The starting design is a 118-residue nanobody modelled against a hydantoinase B/oxoprolinase domain-containing protein from Pseudomonadota. All structures and binding outcomes here are computed predictions, not measurements.

Target sequence: MRRTRGHPLGDGLNHGNAPISTATIPPLEILEAAYPIKFREWSLRQDSGGVGENRGGLGAVYEIELLEEEAKAFIFGERSKFAPPGVVGGGDGALNKFSYEHQNEFKSPPLASKMVNISLFKGQAVRLETPGGGGYGKAYKRKIDSVLNDVKLEYISSALASSEYGVVINEEGEVDEGKTFASRKKIRQTR

Starting nanobody: QVQLQESGGGLVQAGGSLRLSCAASGSISGIIISGWYRQAPGKEREFVAAIVLGILFLYADSVKGRFTISRDNAKNTVYLQMNSLKPEDTAVYYCAVFRLGPDTSTYWGQGTQVTVSS

Predicted structure:
Amino acid sequence: MRRTRGHPLGDGLNHGNAPISTATIPPLEILEAAYPIKFREWSLRQDSGGVGENRGGLGAVYEIELLEEEAKAFIFGERSKFAPPGVVGGGDGALNKFSYEHQNEFKSPPLASKMVNISLFKGQAVRLETPGGGGYGKAYKRKIDSVLNDVKLEYISSALASSEYGVVINEEGEVDEGKTFASRKKIRQTR
Amino acid sequence: QVQLQESGGGLVQAGGSLRLSCAASGSISGIIISGWYRQAPGKEREFVAAIVLGILFLYADSVKGRFTISRDNAKNTVYLQMNSLKPEDTAVYYCAVFRLGPDTSTYWGQGTQVTVSS
């Protein structure tokens, strides 16, 4: 599923033309009846869209547990080192990330190479975190209400809202106007 | 909507090989599983092979070591290389894809006949 870059008229699309947030509980029973796998996680990848006045689209997180005795995973990482670029001062989208479960720990492949052949056994999982799109424009120019909405929808963390967008959100989930003004002034002067 | 076009079936002698192809077109964004099923006369449709998220490769026990599933992303085509064919591999082979979207669904091809003579 490909994510789009933010552009002058708006944010990039999450999950291309298909919103995963409305499919957080897809018909997994049909999948799990047809294939020897179980979905542990199927969600939007928080903070994966490039920062900007118009944010890049989010990637997804898939974590899939193997239910048969053994299978092979081939990690094809030709895009593992290339982030979808930001433009006009926007930040890059998150890189794809592959990991696999071994001895109850998730491990990354030894090198970000073209292909790694991994043996999986029953009860172990693979995790795919797909790329986000690049952002458009400087993050501190993003509408404060849009940043707040992003945090409420869990598209970005409150930490990212503060550090990149200069929007400070209190424990009640409301924008701290004074701290936000000060933070954005500081970001504007240094960036 | 996804359209699947299968090809490569036919008649082959035991021990021979065939390569099935399944070209996908239409709204192919969001396909997360591509695979093959087969149905012999008088039997239920059974799983043969699949690629999940482009990284996990699954095979039915009856075909492991003989069949190989692969994908050409540029052509949106999935292949099934069938080697060391046996008469019990005789069946109609169906391509199937699972697509996420507003109408999350499995899409099926029309099937291609594989007949293995002794």

Numbering runs sequentially along each chain, not by an antibody scheme. In the binder's CDR2, Ile55 and Phe57 form backbone hydrogen bonds with target Phe74 and Lys72, while binder Leu53 nestles among target Tyr62, Ile64 and Leu128. Binder Ile33, Phe47 and Ala50 gather around target Tyr35, and binder Ile32 and Leu100 rest against target Trp42.

## Variant 1

What does swapping Leu100 to Met in CDR3 do?

Result: The swap is predicted to be neutral, so the parent, the best design so far, stays. Methionine leans on target Trp42 as leucine did, suggesting that either nonpolar chain serves equally.

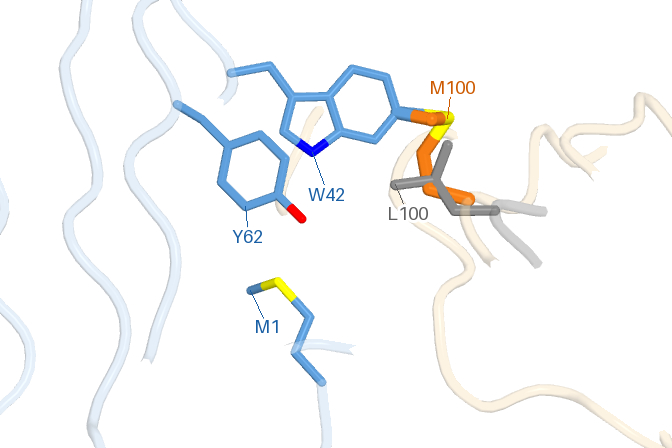
Leu100 to Met near target Trp42 and Tyr62, with the old side chain gray, the new one orange and target residues blue. Dashes in these pictures mark polar contacts in a single prediction; the text follows the consensus of the predictions, so the two can differ.

## Variant 2

How does Leu100 to Gln compare?

Result: It is predicted to strengthen binding, and this variant becomes the parent. Glutamine stays against target Trp42 and adds hydrogen bonds to it and to target Tyr62. Both aromatic side chains carry a polar group that an amide can pair with, which may help here.

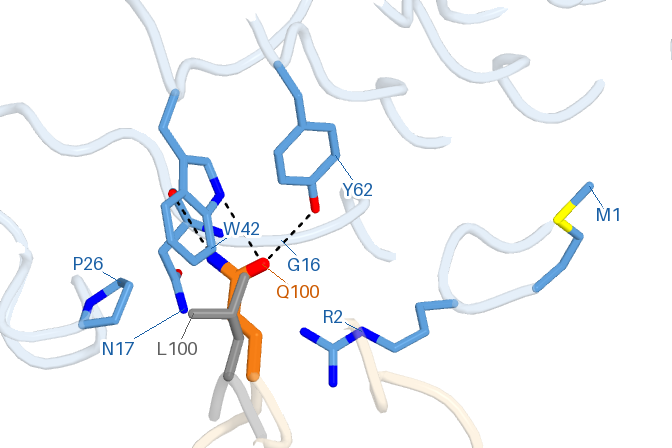
Leu100 to Gln beside target Asn17, Trp42 and Tyr62.

## Variant 3

What follows from Gly30 to Val, Leu58 to Ile and Phe98 to Gly in the binder?

Result: The set is predicted to be tolerated, and the parent stays. Binder position 30 has no stable contact either way. As the binder shifts, its Ile58 trades target Ile37 for Leu66, Glu68 and Ala71, while its Gly98 gives up the ring's packing against target Pro26 and Leu31. Gains and losses may cancel.

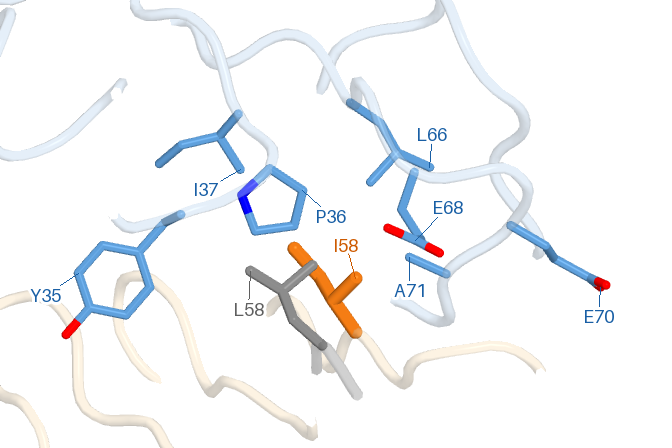
Leu58 to Ile among target Pro36, Ile37, Leu66, Glu68 and Ala71.

## Variant 4

What happens with Ile55 to Val and Leu56 to Gln in CDR2?

Result: The pair is predicted to be severely damaging and is dropped. In the parent, Ile55 bonds to the backbone of target Phe74, and binder Leu56 only grazes a mostly nonpolar patch including target Ile37, Ile64 and Leu120. Glutamine may suit that patch poorly, but the variant cannot be placed reliably and neither swap is isolated.

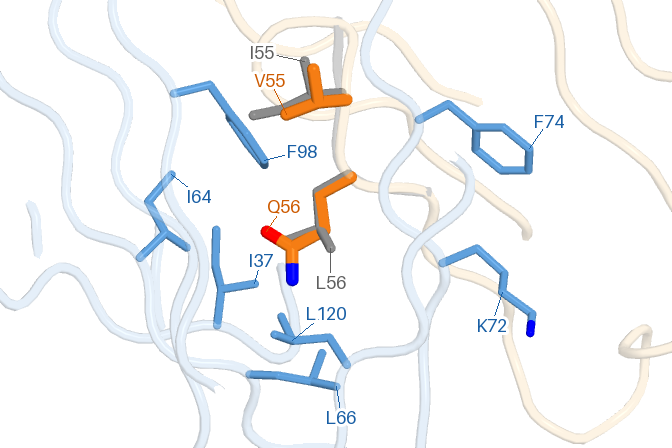
Ile55 to Val and Leu56 to Gln, laid onto the parent's pose, near target Ile64, Phe74 and Leu120.

## Variant 5

What is the effect of Gly101 to Gln in CDR3?

Result: The predicted effect is neutral, and glycine stays. Where glycine skimmed target Asn17 and Thr24, glutamine reaches target Met1 and His15 and bonds to the backbone of target Asn14. Elsewhere, binder Asp61 nears the like-charged target Glu68, possibly offsetting the gain.

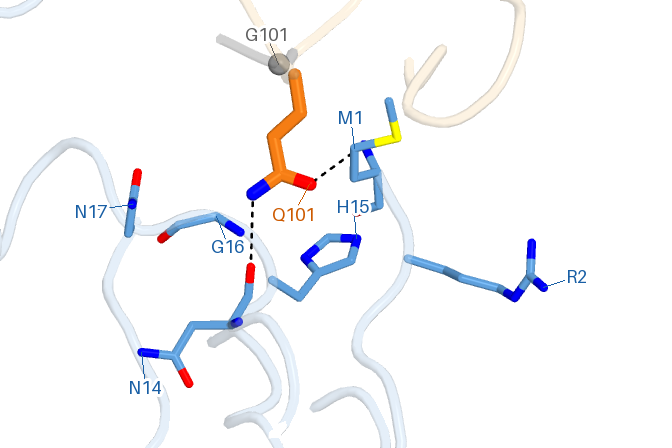
Gly101 to Gln near target Met1, Asn14 and His15.

## Variant 6

How do Gln100 to Leu and Pro102 to Thr fare together in CDR3?

Result: They are predicted to be tolerated, without displacing the parent. Leucine still touches target Trp42 but loses glutamine's hydrogen bonds. Proline only brushed target Thr24, and threonine finds no lasting partner. The contacts do not explain why undoing the earlier gain costs so little, so those bonds should not be considered essential.

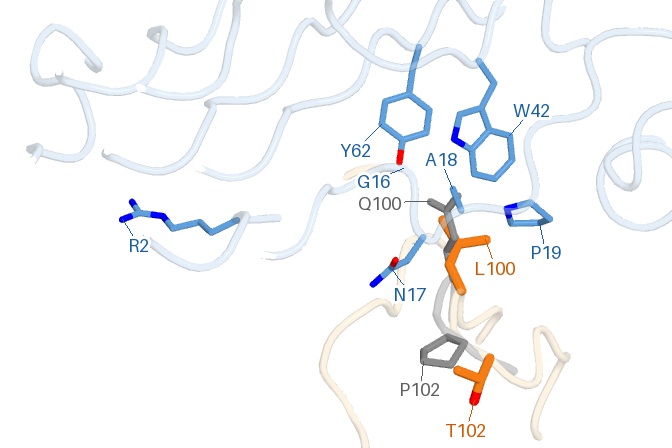
Gln100 to Leu and Pro102 to Thr near target Asn17, Trp42 and Tyr62.

## Variant 7

What about Ile32 to Val with Phe98 to Leu in the binder?

Result: The variant is level with the parent by the score and is not kept. Valine maintains contact with target Trp42, while leucine keeps target Leu31 and exchanges target Pro26 for Trp42. Smaller nonpolar side chains appear adequate here.

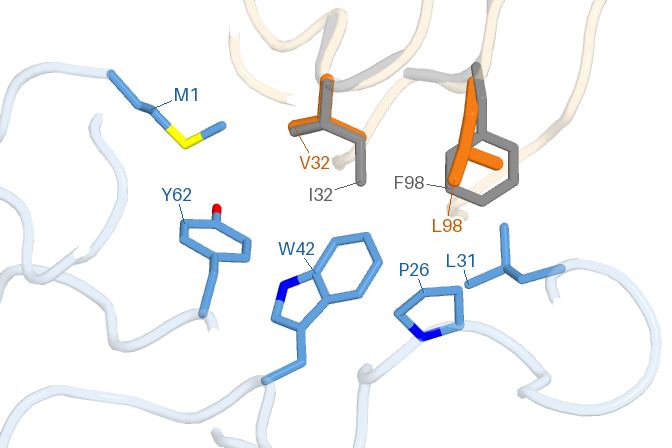
Ile32 to Val and Phe98 to Leu beside target Pro26, Leu31 and Trp42.

## Variant 8

How does the binder respond to Gly30 to Leu, Leu56 to Gln and Phe57 to His?

Result: The set is predicted to be strongly deleterious and is discarded. No dependable binding arrangement emerges. In the parent, Gly30 has no regular partner and Phe57 lies against target Phe74, which the more polar histidine might cover less well. Leu56 to Gln is shared with variant 4, making it a suspect, though an unproven one.

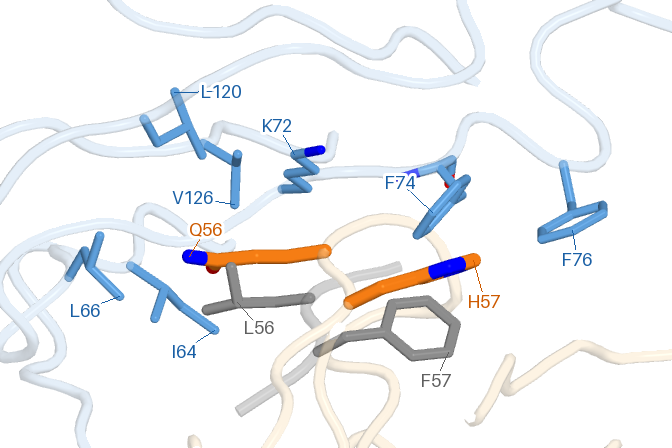
Leu56 to Gln and Phe57 to His near target Lys72, Phe74 and Leu120.

## Variant 9

What comes of Leu53 to Ile in CDR2 with Thr104 to Ser in CDR3?

Result: The pair is predicted to be beneficial and enters the parent. Isoleucine meets the same target Tyr62, Ile64 and Leu128, and binder Ile32 now reaches that tyrosine too. Serine keeps contact with target Pro26 but loses a hydrogen bond to the backbone of target Thr24. A snugger nonpolar fit is plausible, although either swap could be responsible.

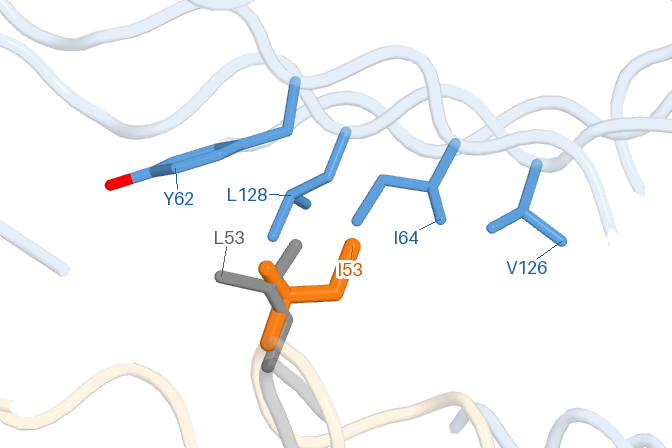
Leu53 to Ile among target Tyr62, Ile64, Val126 and Leu128.

## Variant 10

What do the binder swaps Ile33 to Val, Val52 to Ile and Ile55 to Val do?

Result: The variant is superior by the score and becomes the parent. Binder Val33 retains target Leu31 and Tyr35. Binder position 52 moves from target Ile37 to Tyr35, where binder Leu58 joins it. Binder Val55 keeps its backbone bond and its contact with target Phe98, adding target Val126. Fuller enclosure of the tyrosine may explain the joint gain. Since valine is accommodated at 55 here, suspicion in variant 4 falls more on Leu56 to Gln.

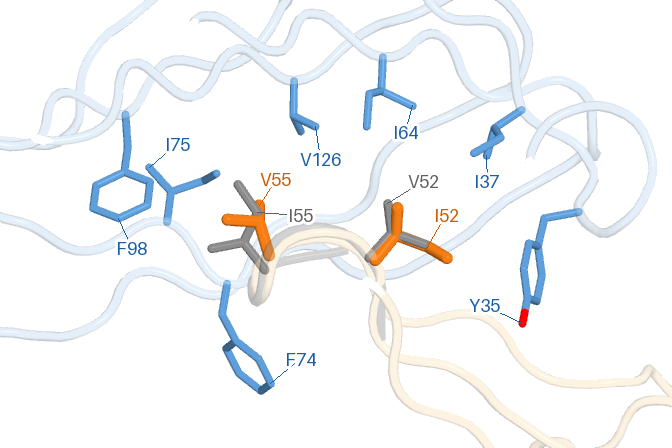
Val52 to Ile and Ile55 to Val near target Tyr35, Ile37, Phe74 and Val126.

## Variant 11

How does the binder fare with Ile52 to Leu, Ile53 to Asn and Phe98 to Leu?

Result: These swaps are predicted to weaken binding greatly, and the parent stays. Binder Leu52 leaves target Tyr35 for Ile64, binder Asn53 keeps only target Tyr62, and binder Leu98 loses target Pro27 and Ile30. The binder shifts, and its Val55 loses the backbone bond to target Phe74. A polar amide in a largely nonpolar pocket is a likely contributor, though it is not tested alone.

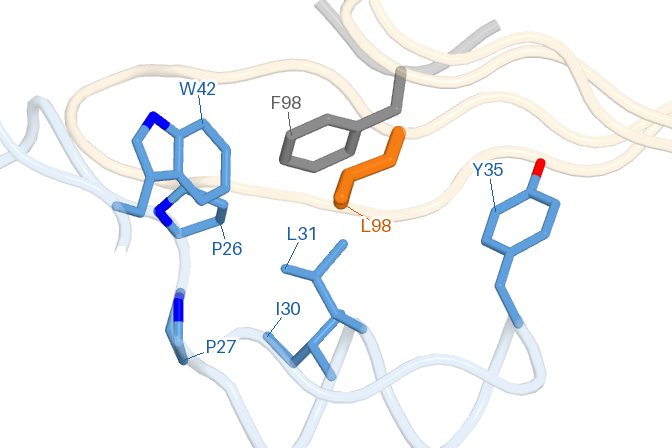
Binder Phe98 to Leu near target Pro27, Ile30 and Leu31.

## Variant 12

What does Phe57 to Trp in CDR2 change?

Result: The predicted effect is negative, so phenylalanine stays. Tryptophan preserves the backbone bond to target Lys72 and the contact with target Phe74. Elsewhere, despite new hydrogen bonds to the target backbone, target Tyr35 loses its bond to binder Tyr37 and its contact with binder Leu58, and binder Val55 loses target Val126. The larger ring seems to disturb the surrounding fit.

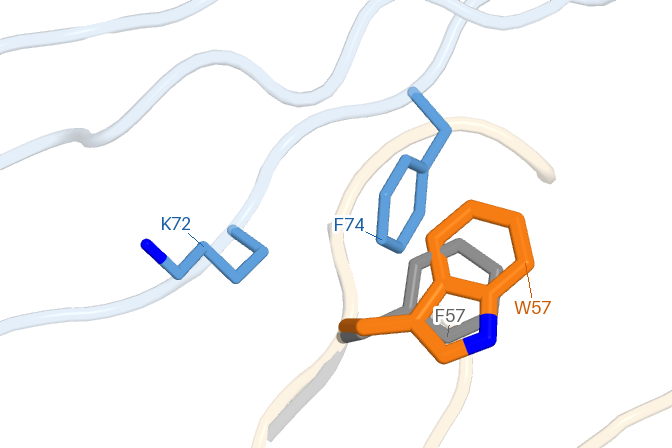
Phe57 to Trp beside target Lys72 and Phe74.

## Variant 13

Where does Gln100 to Arg leave the binder?

Result: The swap is predicted to be neutral, and glutamine stays. Arginine gives up target Trp42, lies against and bonds to target His15, and retains the hydrogen bond to target Tyr62. Its new partner may compensate for the old one.

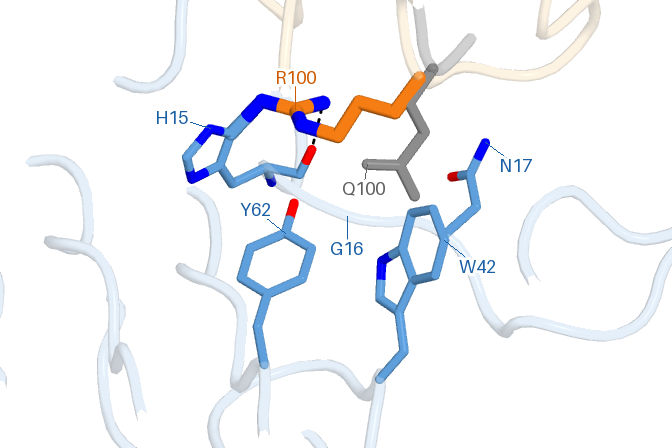
Gln100 to Arg near target His15, Trp42 and Tyr62.

## Variant 14

What happens when the binder takes Ile32 to Met, Val33 to Tyr and Gln100 to Thr?

Result: The variant is far inferior by the score and is dropped. Methionine adds target Phe39, but tyrosine loses target Leu31 and threonine lacks the bond to target Tyr62. The binder moves, taking its Ile52 and Leu58 off target Tyr35. Crowding by binder Tyr33 is one possible cause among the three swaps.

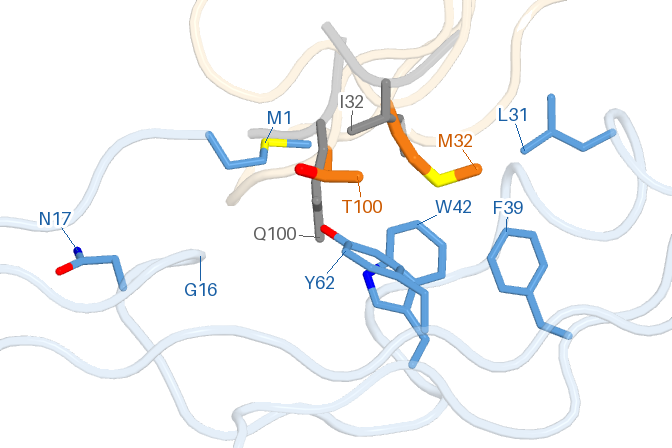
Ile32 to Met and Gln100 to Thr near target Phe39, Trp42 and Tyr62.

## Variant 15

What is the effect of Ile52 to Phe with Val55 to Trp in CDR2?

Result: The pair is predicted to be highly damaging, and the parent stays. Phenylalanine touches target Ile37 as well as Tyr35, and tryptophan keeps the backbone bond while trading target Val126 for Ala73 and Leu128. The binder shifts, and target Tyr35 loses its bond to binder Tyr37 and its contact with binder Leu58. Together, the rings may be too bulky.

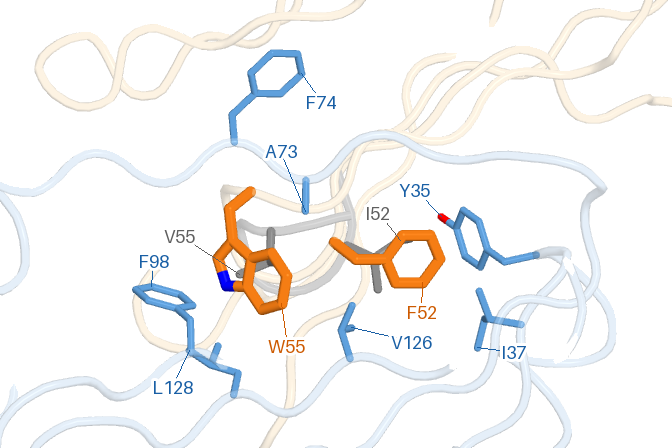
Ile52 to Phe and Val55 to Trp among target Tyr35, Ile37, Phe74 and Leu128.

## What the predictions favor

The best design is variant 10, far superior to the start by the score and with a confidently predicted interface. It carries Ile33 to Val, Val52 to Ile, Leu53 to Ile, Ile55 to Val, Leu100 to Gln and Thr104 to Ser.

Final sequence: QVQLQESGGGLVQAGGSLRLSCAASGSISGIIVSGWYRQAPGKEREFVAAIIIGVLFLYADSVKGRFTISRDNAKNTVYLQMNSLKPEDTAVYYCAVFRQGPDSSTYWGQGTQVTVSS

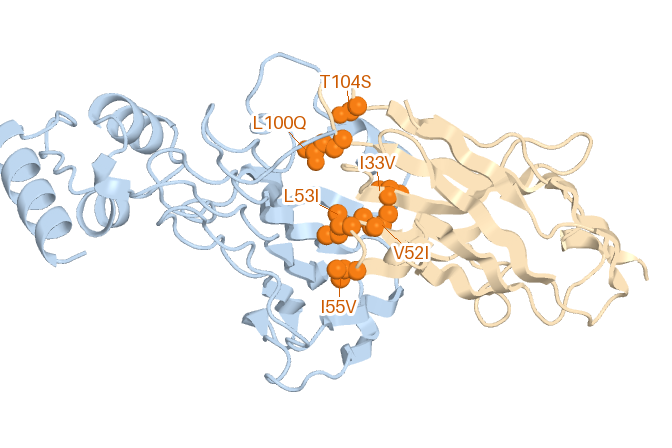
The final complex, with the target pale blue, the binder pale orange and side chains that differ from the start as orange spheres.

The predictions favor compact, branched nonpolar side chains at the center of the interface: binder Val33 and Ile52 against target Tyr35, binder Ile53 among target Tyr62, Ile64 and Leu128, and binder Val55 against target Phe98 and Val126. Binder positions 55 and 57 pair with the target's strand through their backbones, with phenylalanine preferred to tryptophan at 57. At binder position 100, glutamine or arginine can reach target Tyr62, while binder positions 98, 101 and 102 appear more forgiving.

The predictions disfavor polar swaps at binder positions 53 and 56 and large rings at 33, 52 and 55, although each of these warnings rests on swaps made in combination.